# Nanobody mutations at the interface with a HigA family antidote protein

The starting design is a nanobody (VHH) that rests all three CDR loops on a largely helical surface of its target, a bacterial addiction module antidote protein of the HigA family. All structures and binding effects described here are inferred by computation, not observed in experiments.

Target sequence: MLRTKRLPNIHPGEVLREEFMQPLGLSSYRLAKELHVTQPRVNDLVLEKRGVTADMALRLGTYFATGPEFWMNLQQAFELEEAQRAAGTSVSKIRPRDSQKAGQALRPPL

Starting nanobody: QVQLVESGGGLVQVGGSLRLSCVVSGSYSKYAIMGWYRQAPGKRREMVADINVFGNAKYAGSVKGRFTISRDNAKKTSYLQMNNVKPEDTGVYYCRLFLAESYWGQGTQVTVSS

Backbone model:
Amino acid sequence: MLRTKRLPNIHPGEVLREEFMQPLGLSSYRLAKELHVTQPRVNDLVLEKRGVTADMALRLGTYFATGPEFWMNLQQAFELEEAQRAAGTSVSKIRPRDSQKAGQALRPPL
Amino acid sequence: QVQLVESGGGLVQVGGSLRLSCVVSGSYSKYAIMGWYRQAPGKRREMVADINVFGNAKYAGSVKGRFTISRDNAKKTSYLQMNNVKPEDTGVYYCRLFLAESYWGQGTQVTVSS
Repeated sequence: MLRTKRLPNIHPGEVLREEFMQPLGLSSYRLAKELHVTQPRVNDLVLEKRGVTADMALRLGTYFATGPEFWMNLQQAFELEEAQRAAGTSVSKIRPRDSQKAGQALRPPL
Repeated sequence: QVQLVESGGGLVQVGGSLRLSCVVSGSYSKYAIMGWYRQAPGKRREMVADINVFGNAKYAGSVKGRFTISRDNAKKTSYLQMNNVKPEDTGVYYCRLFLAESYWGQGTQVTVSS
């Protein structure tokens, strides 16, 4: 078994912080005012304690001119990777429906 | 130090097609959005289309269904396929690369002849 370092999963809050707020000099306070949301909503996202909701994606997509899909795709990729890491091999034990049907078709009749 | 170079502009007949390309060089965020804007004489520069790294595209209403934006992330290139062109599509077309900051190309002239 090869020992490899896994790259950290990229949370949408990291992208917001590193690619937008830091270059623009935007604080969580200022961004919350621009998005018309509470500061804790922005701060929790920036600290990676909360994901991007569809509502927040609409607001971020409007303010930064990215569109909401940019933020929803980041969230989707993060969630799928987290789920894959948490599941380990348990999902691979699920038999696809087609392979179950194929198995039944090979069984002889009574 | 980001540079954007447009190509593919020129003269096109009404109802015809033209493909614009924009090659980006230099260091920029992998999340940058690639876009196309245009400016007709006496008018403000307007958005035509943009596309994010995930392939989600947006279009101005005046070009929807006629123009298609695409991007090749490996080649650092965006494309604007212009089909069924109209006289009002005449103008200087600028490619844009943006996220926090914006970078613009020099522009390429598109002239639609009747």

Numbering is sequential along each chain, with no antibody scheme applied. In CDR1, S29 hydrogen-bonds to target E19, Y31 lies against target V15, E19, F70 and L74, and I33 meets target T66. In CDR2, F54 covers target F70, N73 and L74, while N56 touches target E69 and hydrogen-bonds to target N73. In CDR3, F98 meets target A65, L99 target E19 and F20, and A100 target P23 and L24.

All mutations are in the nanobody. Each design is made from, and compared with, the best so far, called the incumbent.

## Around target A65 and T66

Design 1, N56->T with K58->Y, is expected to weaken the complex greatly. N56 bonded to target N73, while K58 only grazed target A65, T66 and G67. The variant has no reliable pose, so its contacts cannot show which mutation is responsible.

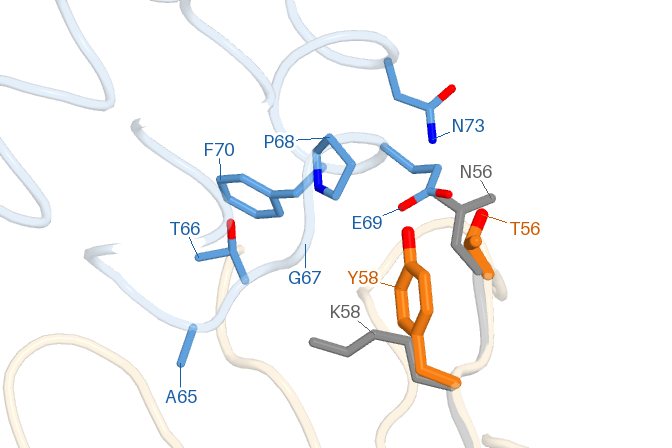
K58->Y and N56->T laid onto the earlier pose near target A65–F70 and N73, with old side chains gray, new ones orange and target residues blue. Throughout, dashed lines are the polar contacts of just the one model drawn; a bond that most other predictions lack is treated as absent in the text.

In design 2, with K58->D and L99->M, predicted binding is sharply diminished, again without a dependable pose. Aspartate reverses the charge beside the target's A65–G67 loop, and methionine replaces a branched leucine against target E19 and F20. Either could be costly.

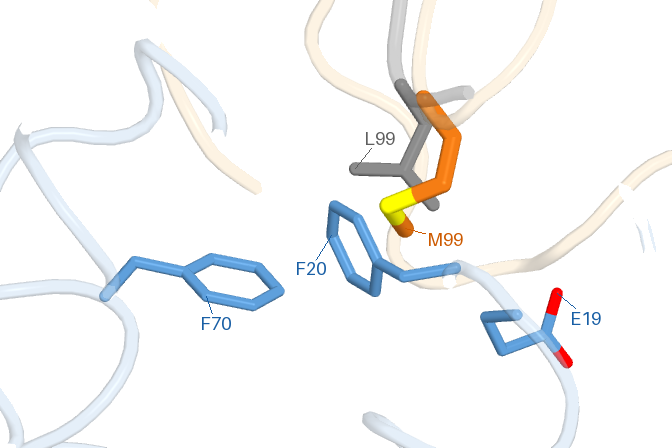
L99->M with target E19, F20 and F70.

Design 3, I33->G, is predicted to bind more loosely than the incumbent. Glycine loses the contact with target T66, and nanobody A100 loses target P23. The isoleucine probably both fills space and helps seat the neighboring loops.

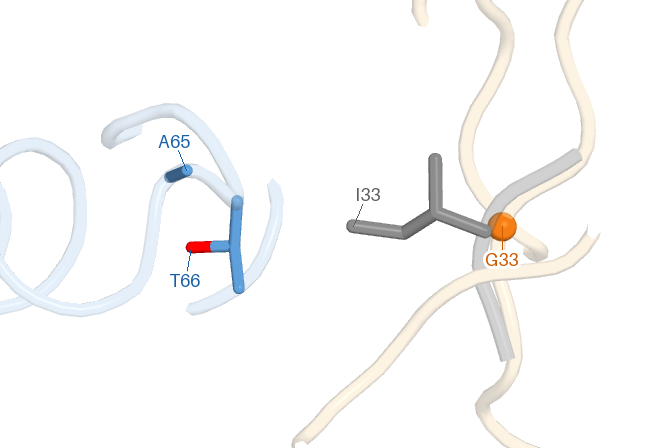
I33->G with target A65 and T66.

## The hydrophobic patch at target F70 and L74

Design 4, Y31->F with E101->L, is expected to strengthen the complex and becomes the incumbent. F31 keeps the tyrosine's contacts and adds target I10. A ring without a hydroxyl may suit this mostly nonpolar patch better. Position 101, in CDR3, makes no stable contact either way, but its contribution cannot be excluded.

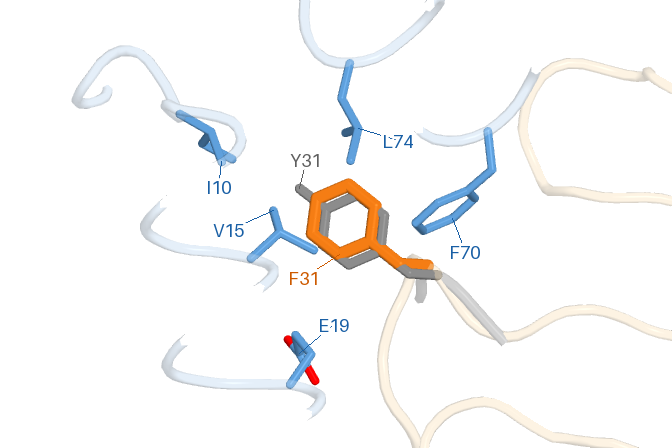
Y31->F with target I10, V15, E19, F70 and L74.

With F54->V in design 5, modelled binding falls steeply and the pose becomes uncertain. In the incumbent, the ring lies over target N73 and L74. Valine is also hydrophobic, but is probably too short to cover that stretch of helix.

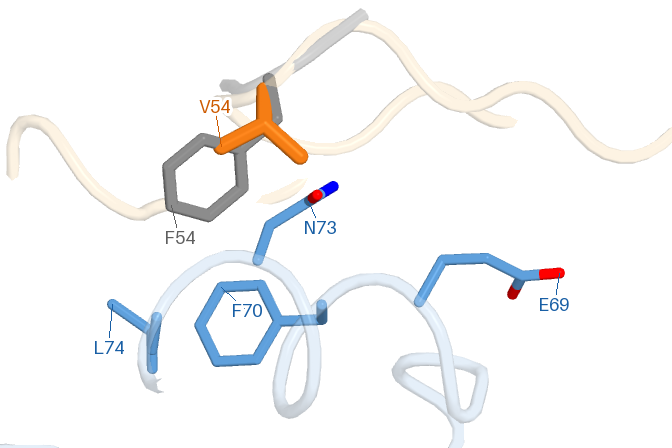
F54->V laid onto the earlier pose near target E69, F70, N73 and L74.

Design 6, F31->L with N56->K, is computed to be far looser than the incumbent. Leucine retains target V15 and F70 but loses I10, E19 and L74. Lysine still touches target E69 but gives up the hydrogen bond to N73. A new contact between nanobody A100 and target F20 evidently does not compensate.

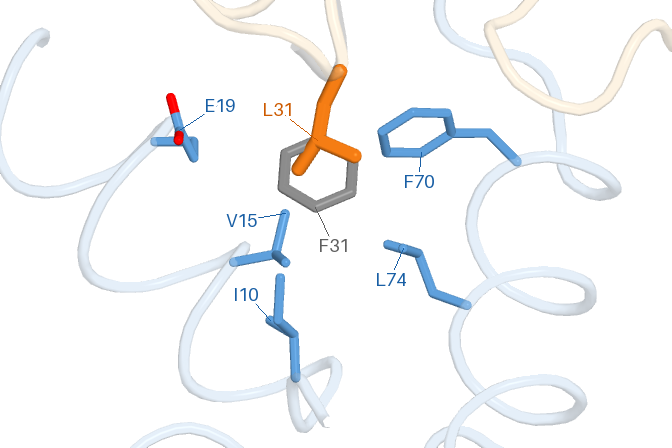
F31->L with target I10, V15, E19, F70 and L74.

## The rim of the patch, from target E19 to N73

Design 7, S29->L with I33->A, is expected to weaken the complex severely. Leucine cannot reproduce the serine's hydrogen bond to target E19, and alanine offers less surface to target T66. With no trustworthy pose, both explanations remain inferences.

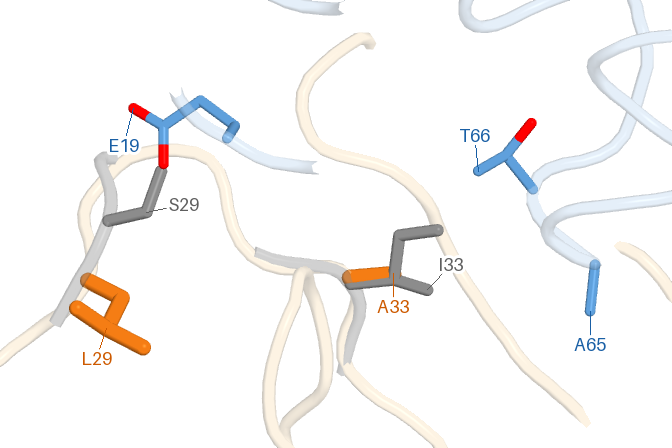
S29->L and I33->A laid onto the earlier pose near target E19, A65 and T66.

In design 8, with K30->S and F54->Y, predicted binding is essentially unaffected, and the incumbent stays. Serine gives up only the lysine's marginal contact with target I10. Tyrosine covers target N73 and L74 as phenylalanine did, suggesting that position 54 needs a ring and tolerates a hydroxyl.

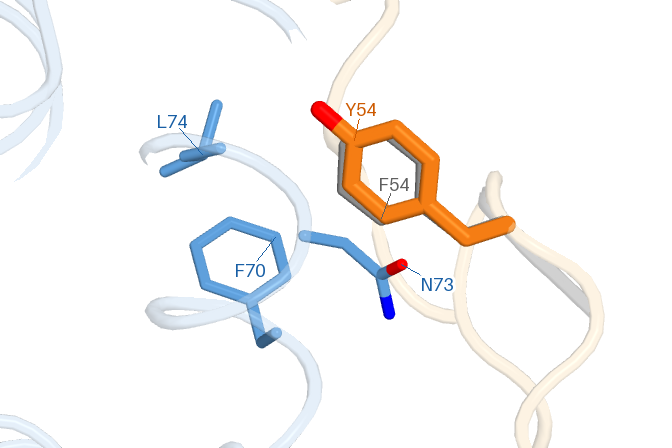
F54->Y with target F70, N73 and L74.

Design 9, F31->V with A100->P, is predicted to bind much less tightly and has no settled pose. Valine probably cannot span the patch from target I10 to L74. Proline may also distort CDR3 where alanine met target P23 and L24.

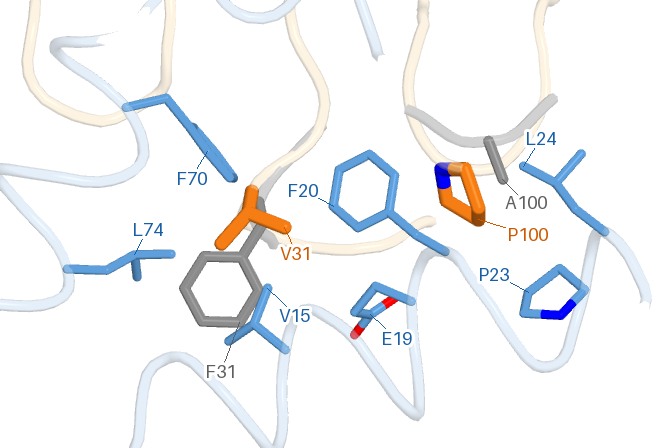
F31->V and A100->P laid onto the earlier pose near target V15, E19, F20, P23, L24, F70 and L74.

Design 10, F31->Y with N56->T, is expected to weaken the complex. Threonine preserves the contact with target E69 and the hydrogen bond to N73, whereas tyrosine loses target I10. This mirrors design 4 and points toward phenylalanine at 31, although neither design isolates it.

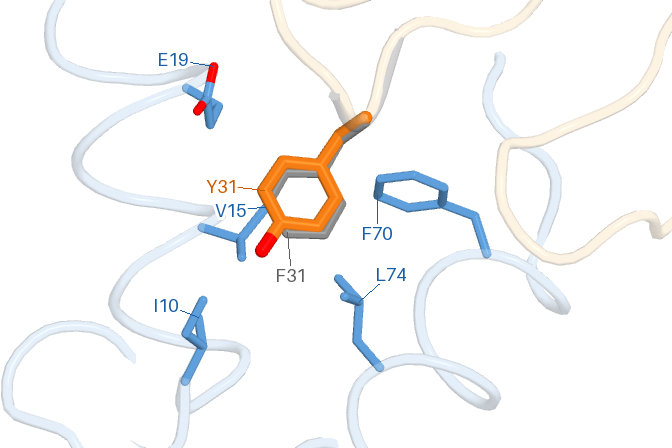
F31->Y with target I10, V15, E19, F70 and L74.

## CDR3 and the target's A65–G67 loop

With S29->L and L99->I in design 11, modelled binding drops sharply and no reliable pose emerges. The hydroxyl that bonded to target E19 is again removed. Isoleucine branches closer to the backbone than leucine and may fit poorly against target E19, F20 and F70, all of which L99 touches in the incumbent.

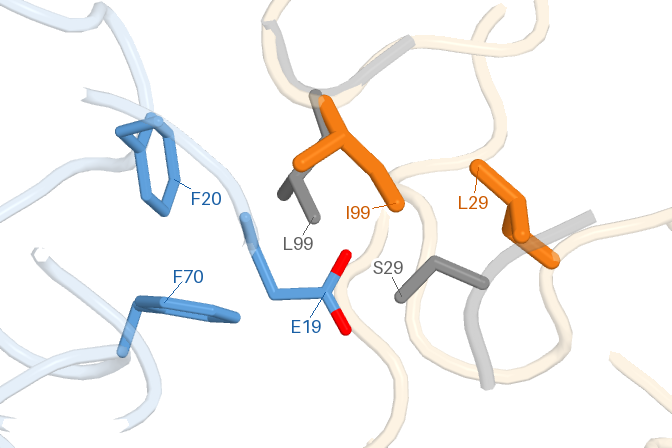
L99->I and S29->L laid onto the earlier pose near target E19, F20 and F70.

Design 12, K58->R, is predicted to bind more tightly and becomes the incumbent. Where lysine only brushed the loop, arginine hydrogen-bonds to the backbone of target A65 and lies against T66. Charge is conserved, so the gain probably comes from the guanidinium group's reach and hydrogen-bond donors.

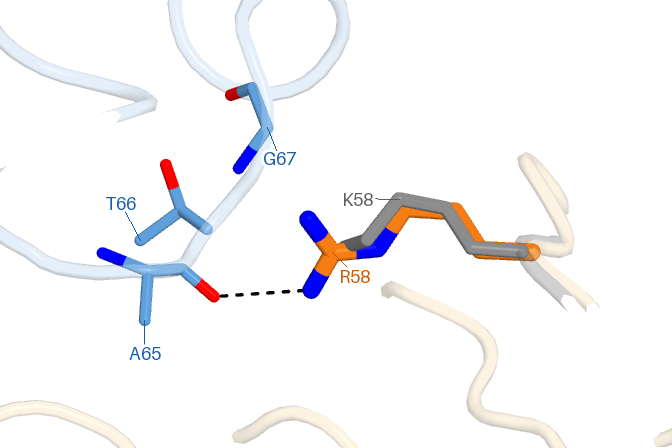
K58->R with target A65, T66 and G67.

Design 13, I33->Y with L99->F, is expected to weaken the complex greatly, and its pose is unresolved. Aromatic rings replace aliphatic side chains against target T66 and against target E19, F20 and F70. Crowding at either site is plausible.

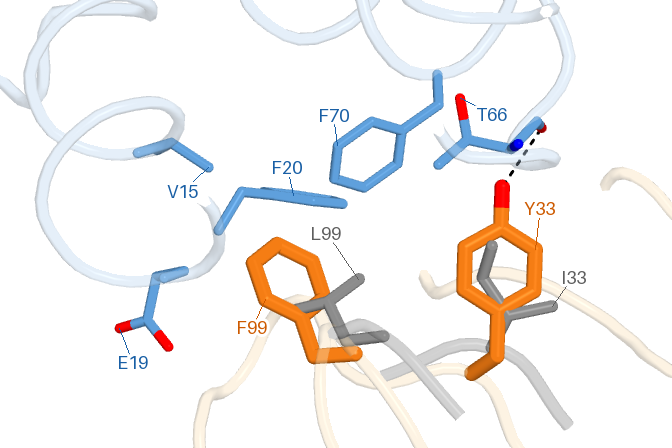
L99->F and I33->Y with target V15, E19, F20, T66 and F70.

With F98->Q in design 14, predicted binding is diminished. Phenylalanine only skims target A65 in the incumbent, and glutamine skims target F64 and A65. These faint contacts do not explain the loss.

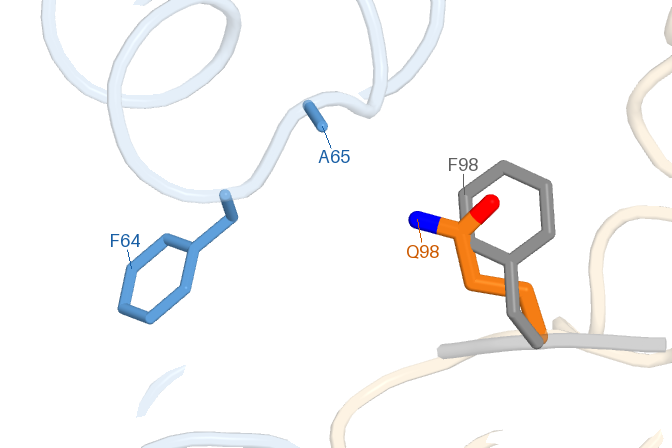
F98->Q with target F64 and A65.

## CDR1 and CDR2 over target F70

Design 15, V53->P with N56->T, is computed to be tighter than the incumbent and replaces it. Valine had no stable contact, whereas proline rests on target F70. T56 retains target E69 and the bond to N73. Nanobody I33 now also reaches target F70, and nanobody N52 hydrogen-bonds to target N73. Proline may hold CDR2 in a better-fitting shape. N56->T also appeared in designs 1 and 10, both predicted to be weaker, so its effect may depend on the accompanying mutations.

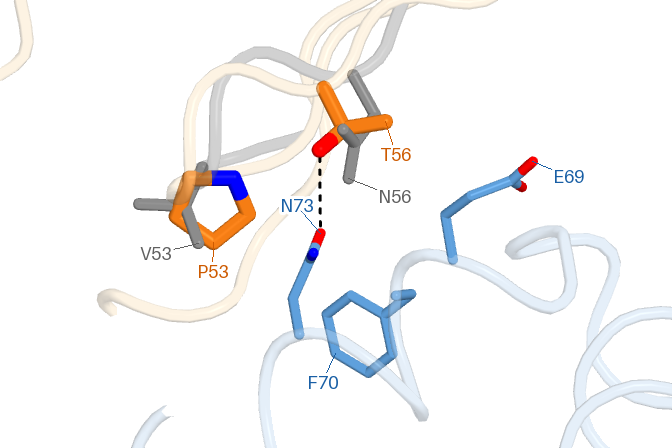
N56->T and V53->P with target E69, F70 and N73.

Design 16, S29->G with I33->V, is expected to weaken the complex. Glycine loses the hydrogen bond to target E19, and the shorter valine keeps target F70 but loses T66. Nanobody F31 also loses target E19, while R58 gains target G67, apparently too little to offset these losses.

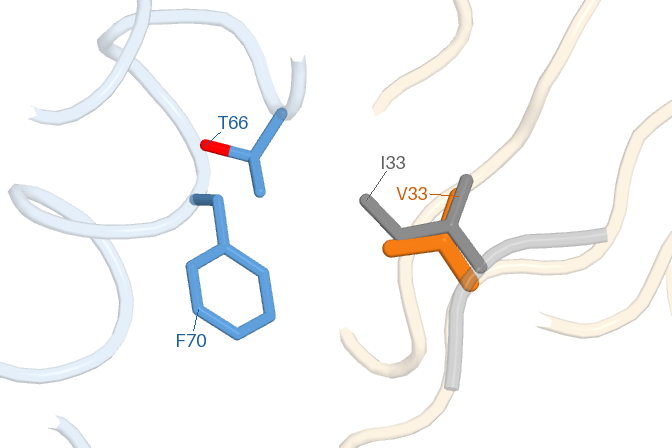
I33->V with target T66 and F70.

## What this target wants from a binder

The best design overall is design 15, which carries Y31->F, V53->P, N56->T, K58->R and E101->L. It is predicted to bind far more strongly than the starting nanobody, with a confidently modelled interface.

Final nanobody: QVQLVESGGGLVQVGGSLRLSCVVSGSYSKFAIMGWYRQAPGKRREMVADINPFGTARYAGSVKGRFTISRDNAKKTSYLQMNNVKPEDTGVYYCRLFLALSYWGQGTQVTVSS

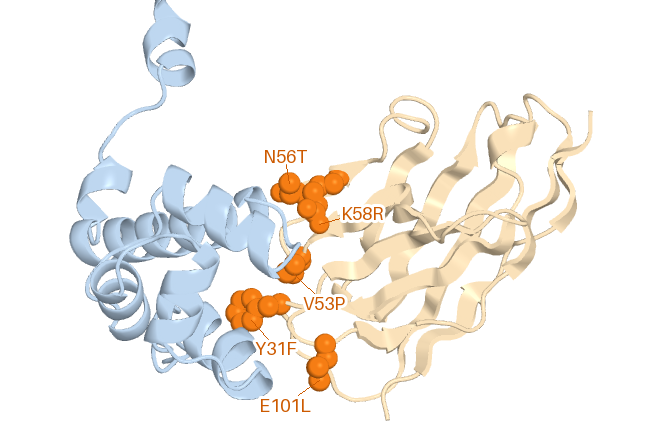
The whole final complex, with the target pale blue, the nanobody pale orange and side chains that differ from the start as orange spheres.

The predictions favor close hydrophobic coverage of the surface around target F70. On the nanobody, this means phenylalanine at 31 spanning target I10, V15, F70 and L74, and phenylalanine or tyrosine at 54 over target N73 and L74. I33, L99 and P53, the last tested only with T56, surround target F70, while A100 meets target L24.

At the edges, they favor well-placed hydrogen bonds: nanobody S29 to target E19, N52 and T56 to target N73, and R58 to the backbone of target A65 and T66.

They disfavor smaller aliphatic residues in place of the rings at 31 and 54, and glutamine in place of F98. Every design that replaces S29, I33 or L99 is predicted to bind more weakly, as are those with K56, D58, Y58 or P100. Most of these mutations were tested in pairs, so their individual costs remain uncertain.